An arginine on a strand, with hydrophobic side chains and a helix close by, marks the site where this nanobody meets its target, a bacterial YCII-related domain-containing protein. The structures and outcomes here all come from prediction, and none has been measured.

Target: MSDVTHYLYKIQPSRPEMLTHGPTPKEAEIVSQHFAYLKQLTEQGVVILAGRTLNTDESSFGIVILQADSETTARQVMNHDPAVKHEVMHAELFPYRIALMAQNDGP

Starting nanobody: QVQLQESGGGLVEAGGSLRLSCLGSGLTSGIYGMGWFRQAPGKEREFVASINWYDDTTNYADSVKGRFTISRDNAKNTVYLQMSSLKPEDTAVYYCAGAREMYLTVWGQGTQVTVSS

A model of the two together, with the target as the first chain:
């Protein structure tokens, strides 16, 4: 087994105008499914973190950091993302190392 | 639960002006940008203007550039659309929209703008 336990996939809209000019009705529907998918995976502990940059030019991107036992499993998670499956967004998968993470202060 | 409420629609003569407002309520910290869309009868909803909360970057549809101005009031989760030099072709239901977590969009109920000739 690989010692890689985390993966990152980077997502960007297939149509850049989704960010500057808003989604089409179809895009909005699929993005809602995409968020629900990620929310469920986060609740299951599969997704560690999901977010996006707040700029809207073409350099904007989102990331999803997930736990998986293999690249094959991580790629299945990425490809089942409704935004990726329906080509509303394109994605790239990378093996990933969480090197540092901030610790929350207690009260 | 972010909720968006438009106001300021109405009837106006061609060449006139109108100011639309959109008030956000609920979990307002979850919105990263807001914009305006419109839908005329028999047409698809189309983009009008947007403003990004991060850097105040604005975007406009070509059909409204130079006539419409989007702005926001940081103190009151409110976005405005100042419409000038109105044309009958601007007649539509105008919707406010807000960008949320990841790529989600939340929509208001719409306000009618009618421009008579």
């Amino acid at each position: 087994m690989s010692d890689v336990t985390h993966y990152l996939y980077k997502i960007q809209p297939s149509r850049p105008e989704m960010l500057t000019h808003g989604p089409t009705p179809k895009e909005a529907e699929i993005v809602s499914q995409h968020f629900a998918y990620l929310k469920q995976l986060t609740e299951q502990g599969v997704v560690i973190l999901a977010g996006r940059t707040l700029n809207t030019d073409e350099s904007s991107f989102g990331i999803v950091i997930l736990q998986a036992d293999s690249e094959t499993t991580a790629r299945q998670v990425m490809n089942h993302d409704p935004a990726v499956k329906h080509e509303v967004m394109h994605a790239e998968l990378f093996p990933y190392r969480i090197a540092l993470m901030a610790q929350n202060d207690g009260p | 639960q972010v909720q968006l409420q438009e106001s300021g629609g109405g009837l106006v003569e061609a060449g006139g002006s109108l100011r639309l407002s959109c008030l956000g309520s609920g979990l307002t910290s979850g919105i990263y940008g807001m914009g305006w869309f419109r839908q005329a009868p028999g047409k698809e909803r189309e983009f009008v203007a947007s403003i990004n909360w991060y850097d105040d970057t604005t975007n406009y549809a070509d059909s409204v550039k130079g006539r419409f101005t989007i702005s926001r009031d940081n103190a009151k989760n409110t976005v405005y659309l100042q419409m000038s030099s109105l044309k009958p072709e601007d007649t539509a239901v105008y919707y406010c929209a807000g960008a949320r977590e990841m790529y989600l969009t939340v929509w208001g109920q719409g306000t009618q703008v009618t421009v008579s000739s």

Numbering is sequential along each chain, not an antibody scheme. At the start, the binder's CDR3 places Y103 among target I11, M18, L19, V31, R52 and M89, with a hydrogen bond to the G62 backbone. Beside it, the backbone of binder M102 bonds to R52, the arginine in question. CDR2 and the framework cover target residues 20 to 22, L54 and N55.

The first variant combines Y to I at position 32 with L to Y at position 104, and scores far below the starting design. Binder Y32 lay against target L54, and L104 against the helical V31, S32 and F35. The variant has no reliable pose, and either substitution could be responsible.

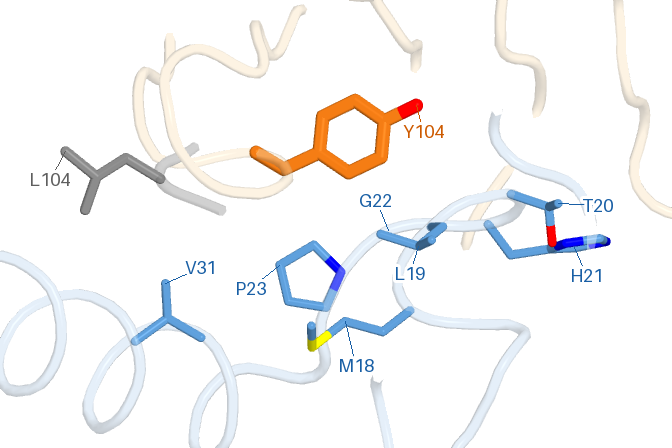
L to Y at 104, laid onto the earlier pose near target L19, P23 and V31, with the old side chain gray, the new one orange and the target blue. Throughout, dashed lines are the polar contacts of just the one model drawn; the text goes by what most predictions agree on, which may be fewer bonds.

Y to W at position 103 gives a poorer predicted binder. Tryptophan keeps much of the pocket and reaches target P13 and F61, but loses V31 and the hydrogen bond to G62. Binder M102 gains target H34 while losing its bond to R52, so the larger ring seems to shift the loop.

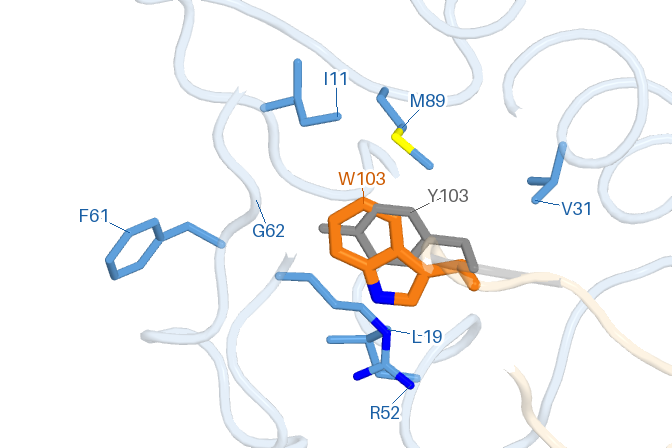
Y to W at 103 among target I11, L19, R52, F61 and G62.

With Y to I at position 54 and E to V at position 101, the design scores below the start. Binder I54 keeps target L54 but gives up N55, while valine touches F35 as glutamate did. The shorter reach at 54 may matter, though the two are not separated.

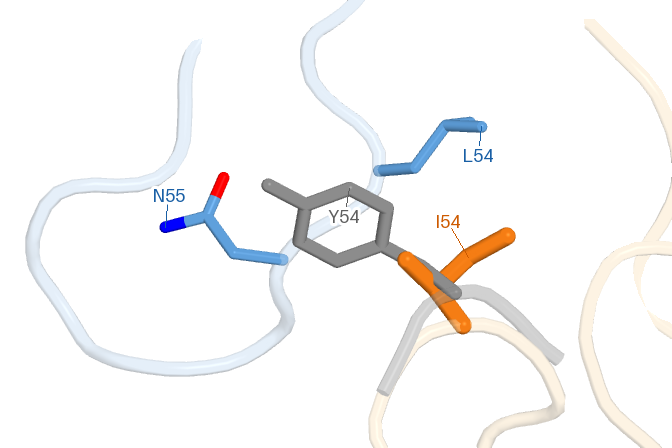
Y to I at 54 beside target L54 and N55.

N to R at position 52 makes a much poorer predicted binder. The binder's asparagine bonded to the backbone of target L54, and with arginine no convincing pose emerges. A long, charged side chain probably cannot fit where a short amide did.

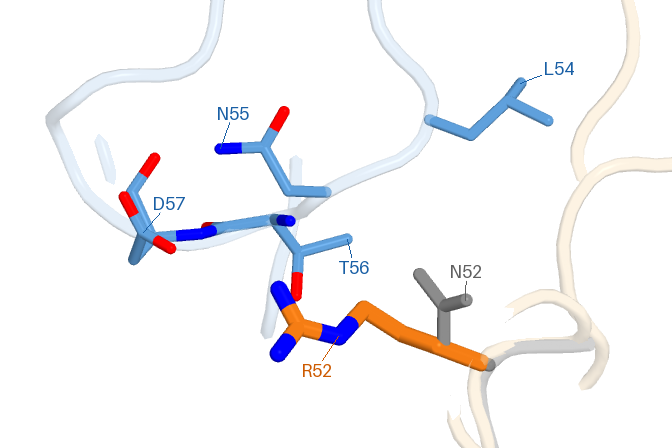
N to R at 52, laid onto the earlier pose near target L54, N55 and T56.

Pairing E to G at position 101 with L to S at position 104 scores above the start, and this becomes the current lead. Both positions now only graze the target helix they rested on. Binder Y32 gains a hydrogen bond to target R52, and M102 trades F35 for L38. Smaller residues may let CDR3 settle differently, but neither can be credited alone.

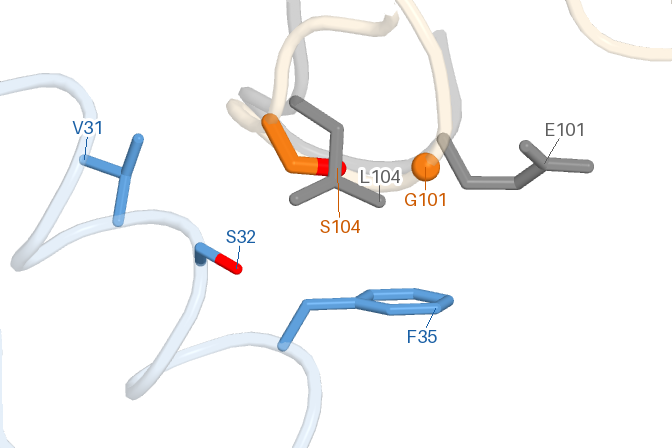
E to G at 101 and L to S at 104, facing target V31, S32 and F35.

Y to D at position 103 scores far below the current lead, with no dependable pose. Aspartate would put a negative charge in a largely hydrophobic pocket and leave much of it empty, a likely cost despite target R52 nearby.

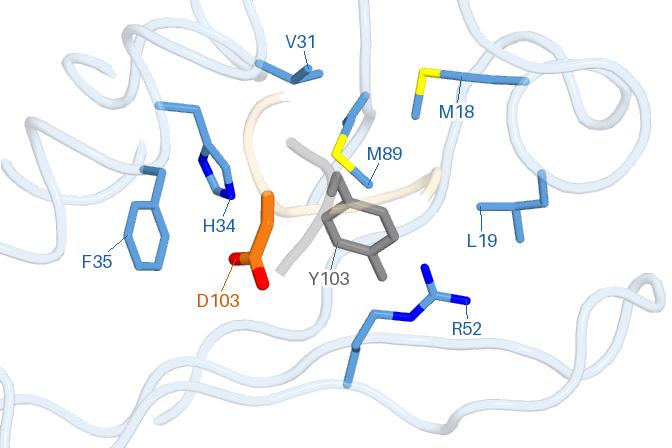
Y to D at 103, laid onto the earlier pose among target M18, L19, R52 and M89.

Y to F at position 103 is a far poorer predicted binder as well. The ring stays in the pocket and gains target P13, but loses I11, V31 and the bond to G62, and binder M102 lets go of R52. Only a hydroxyl has been removed, which suggests that it holds the ring and loop in register.

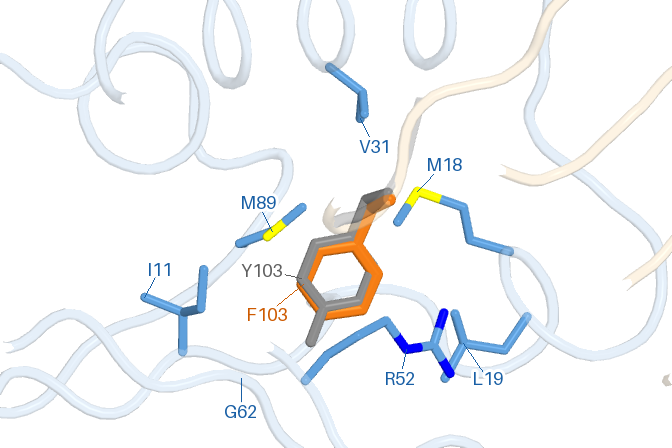
Y to F at 103 among target I11, V31, R52 and G62.

Combining G to I at position 101 with Y to F at position 103 scores far below the current lead. The model finds no trustworthy replacement for glycine's light touch on target F35 or tyrosine's pocket contacts. Phenylalanine was already costly alone, so this says little about isoleucine.

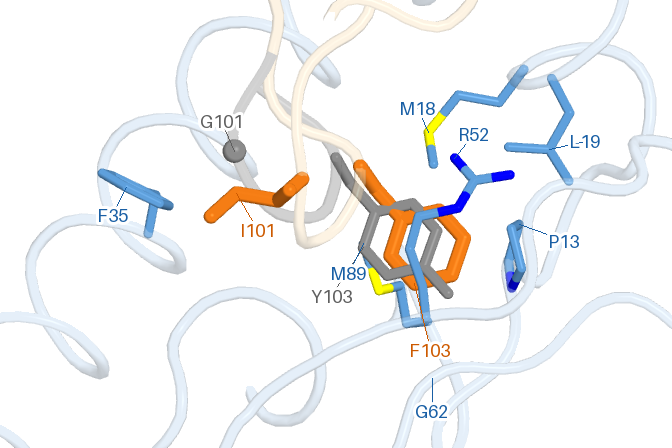
G to I at 101 and Y to F at 103, with target L19, F35, R52 and G62.

Y to N at position 32 with Y to I at position 103 yields a much poorer predicted binder, its pose unresolved. One tyrosine bonded to target R52 and lay against L54, and the other filled the pocket. The shorter replacements plausibly reach neither set of partners.

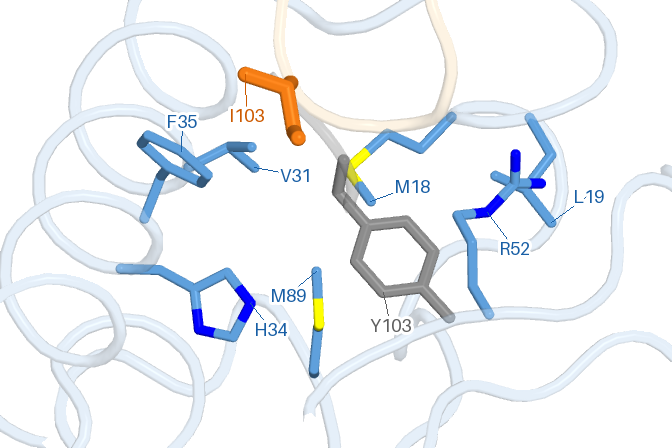
Y to I at 103 near target M18, L19, V31 and R52.

M to Y at position 102 drops the design far below the current lead. Methionine fitted against target L38, A50 and G51, whereas the tyrosine variant cannot be placed with confidence. That space probably suits a flexible chain better than a rigid ring.

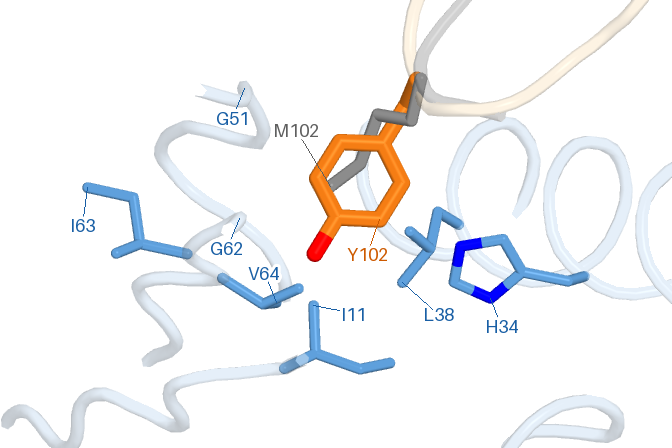
M to Y at 102 near target H34, L38, G51 and I63.

On its own, G to I at position 101 gives a far poorer predicted binder. Isoleucine touches target G51 and binder S104 now rests on F35, but the M102 backbone switches its hydrogen bond from target R52 to H34. A bulky, branched residue appears to push the loop out of register, and the new contacts do not compensate.

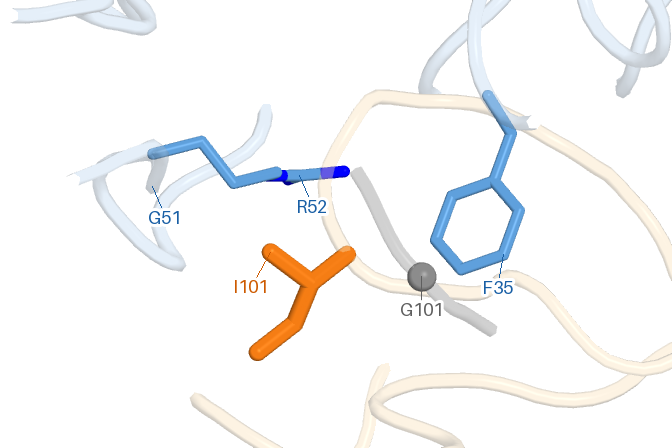
G to I at 101 beside target F35, G51 and R52.

G to S at position 30 plus Y to W at position 103 scores far below the current lead and has no settled pose. Binder G30 had no consistent contact to lose. Tryptophan cost the G62 bond earlier and is the likelier cause, though serine may contribute.

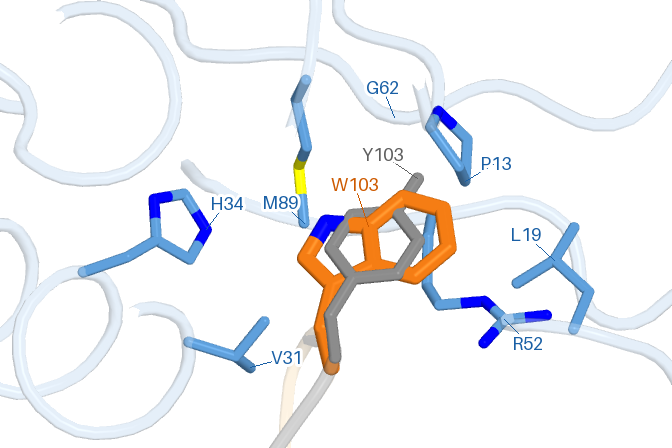
Y to W at 103 near target P13, L19, R52 and G62.

R to Y at position 100 produces a better predicted binder, which takes over as the current lead. Arginine had no lasting contact, while tyrosine lies against target F35, and binder Y54 regains N55. The aromatic contact may help, as may removing a positive charge near a site containing R52.

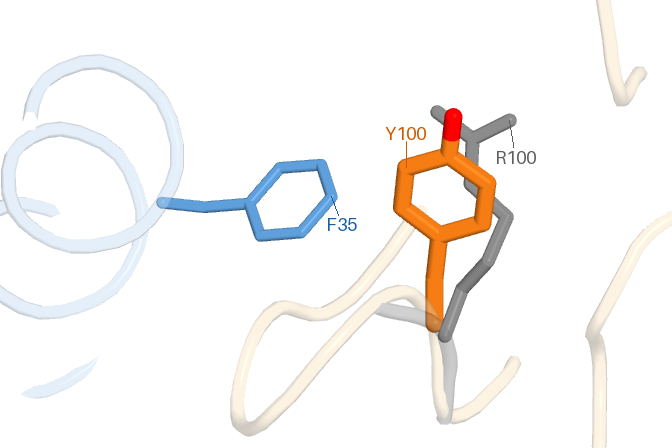
R to Y at 100 beside target F35.

Y to I at position 100 scores about level with the current lead, so tyrosine stays. The contact with target F35 disappears, as does the bond from binder Y32 to R52. Neither looks essential, and the previous gain may owe more to losing arginine than to adding a ring.

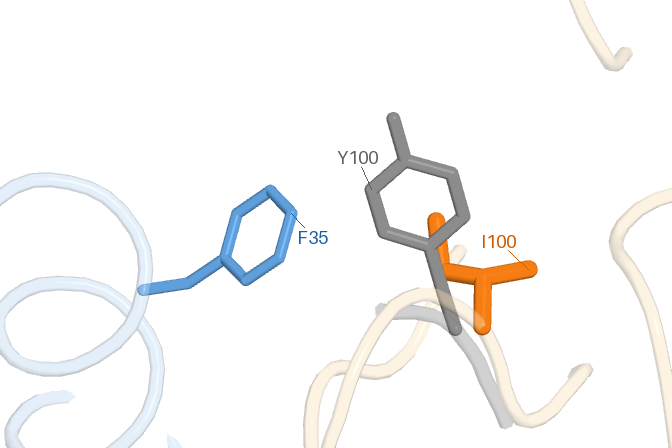
Y to I at 100 with target F35.

Y to L at position 32 with Y to F at position 100 is a much poorer predicted binder. Leucine still touches target R52 but loses the hydrogen bond and L54, and phenylalanine makes no steady contact. Binder Y54 also loses N55, and M102 its bond to R52. Since position 100 tolerated isoleucine, suspicion falls on 32, without proof.

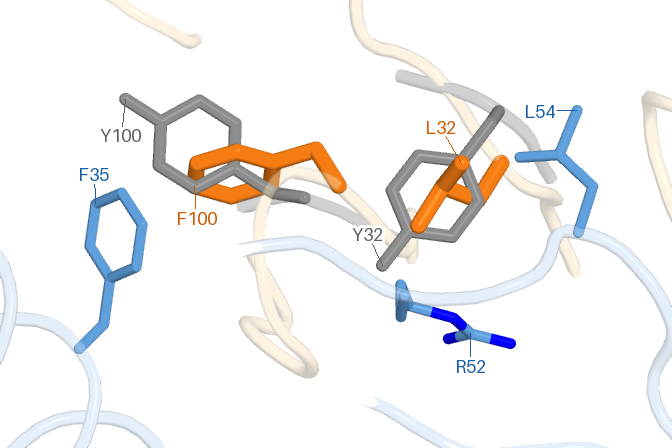
Y to L at 32 and Y to F at 100, with target F35, R52 and L54.

G to I at position 30 together with T to L at position 105 scores above the current lead, and both are kept. Leucine rests on target P23, which threonine only brushed, and binder M102 adds H34 and F35. Hydrophobic packing on proline is a plausible reason, but it is not isolated, and contacts cannot explain any effect of I30, which makes no consistent ones.

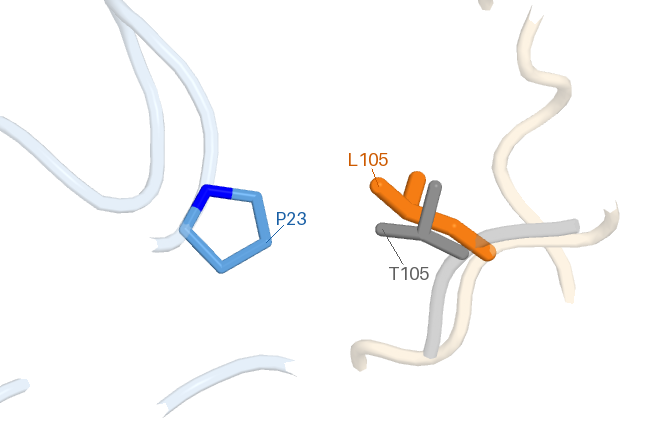
T to L at 105 against target P23.

This variant is the best overall and a far better predicted binder than the start, with a confidently modelled interface. It carries I30, Y100, G101, S104 and L105.

Final nanobody: QVQLQESGGGLVEAGGSLRLSCLGSGLTSIIYGMGWFRQAPGKEREFVASINWYDDTTNYADSVKGRFTISRDNAKNTVYLQMSSLKPEDTAVYYCAGAYGMYSLVWGQGTQVTVSS

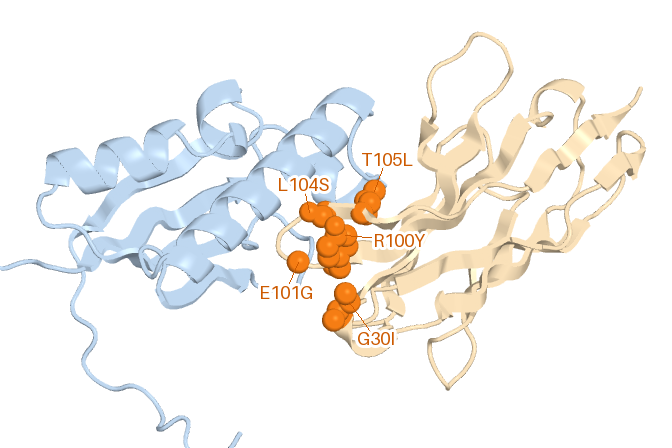
The final complex, with the target pale blue, the binder pale orange and side chains that differ from the start as orange spheres.

The predictions favor, above all, tyrosine at binder position 103, filling the hydrophobic pocket and bonding to the target's G62 backbone. Next to it they favor flexible methionine at 102, its backbone bonded to target R52, with glycine at 101 and a small residue at 104, though serine was introduced only alongside that glycine. Position 100 does well with tyrosine or isoleucine, and leucine at 105 appears to suit target P23. Around target L54, the favored designs keep asparagine at binder 52 and tyrosines at 32 and 54, although those tyrosines were changed only in pairs with other positions. Binder S50, N59, F37 and F47 hold target residues 20 to 22 and remain untested. The predictions argue against replacing Y103, adding bulk at 101 or 102, and putting arginine at 52. Every posed variant that broke the bond from M102 to target R52 scored lower, even when it gained contacts elsewhere.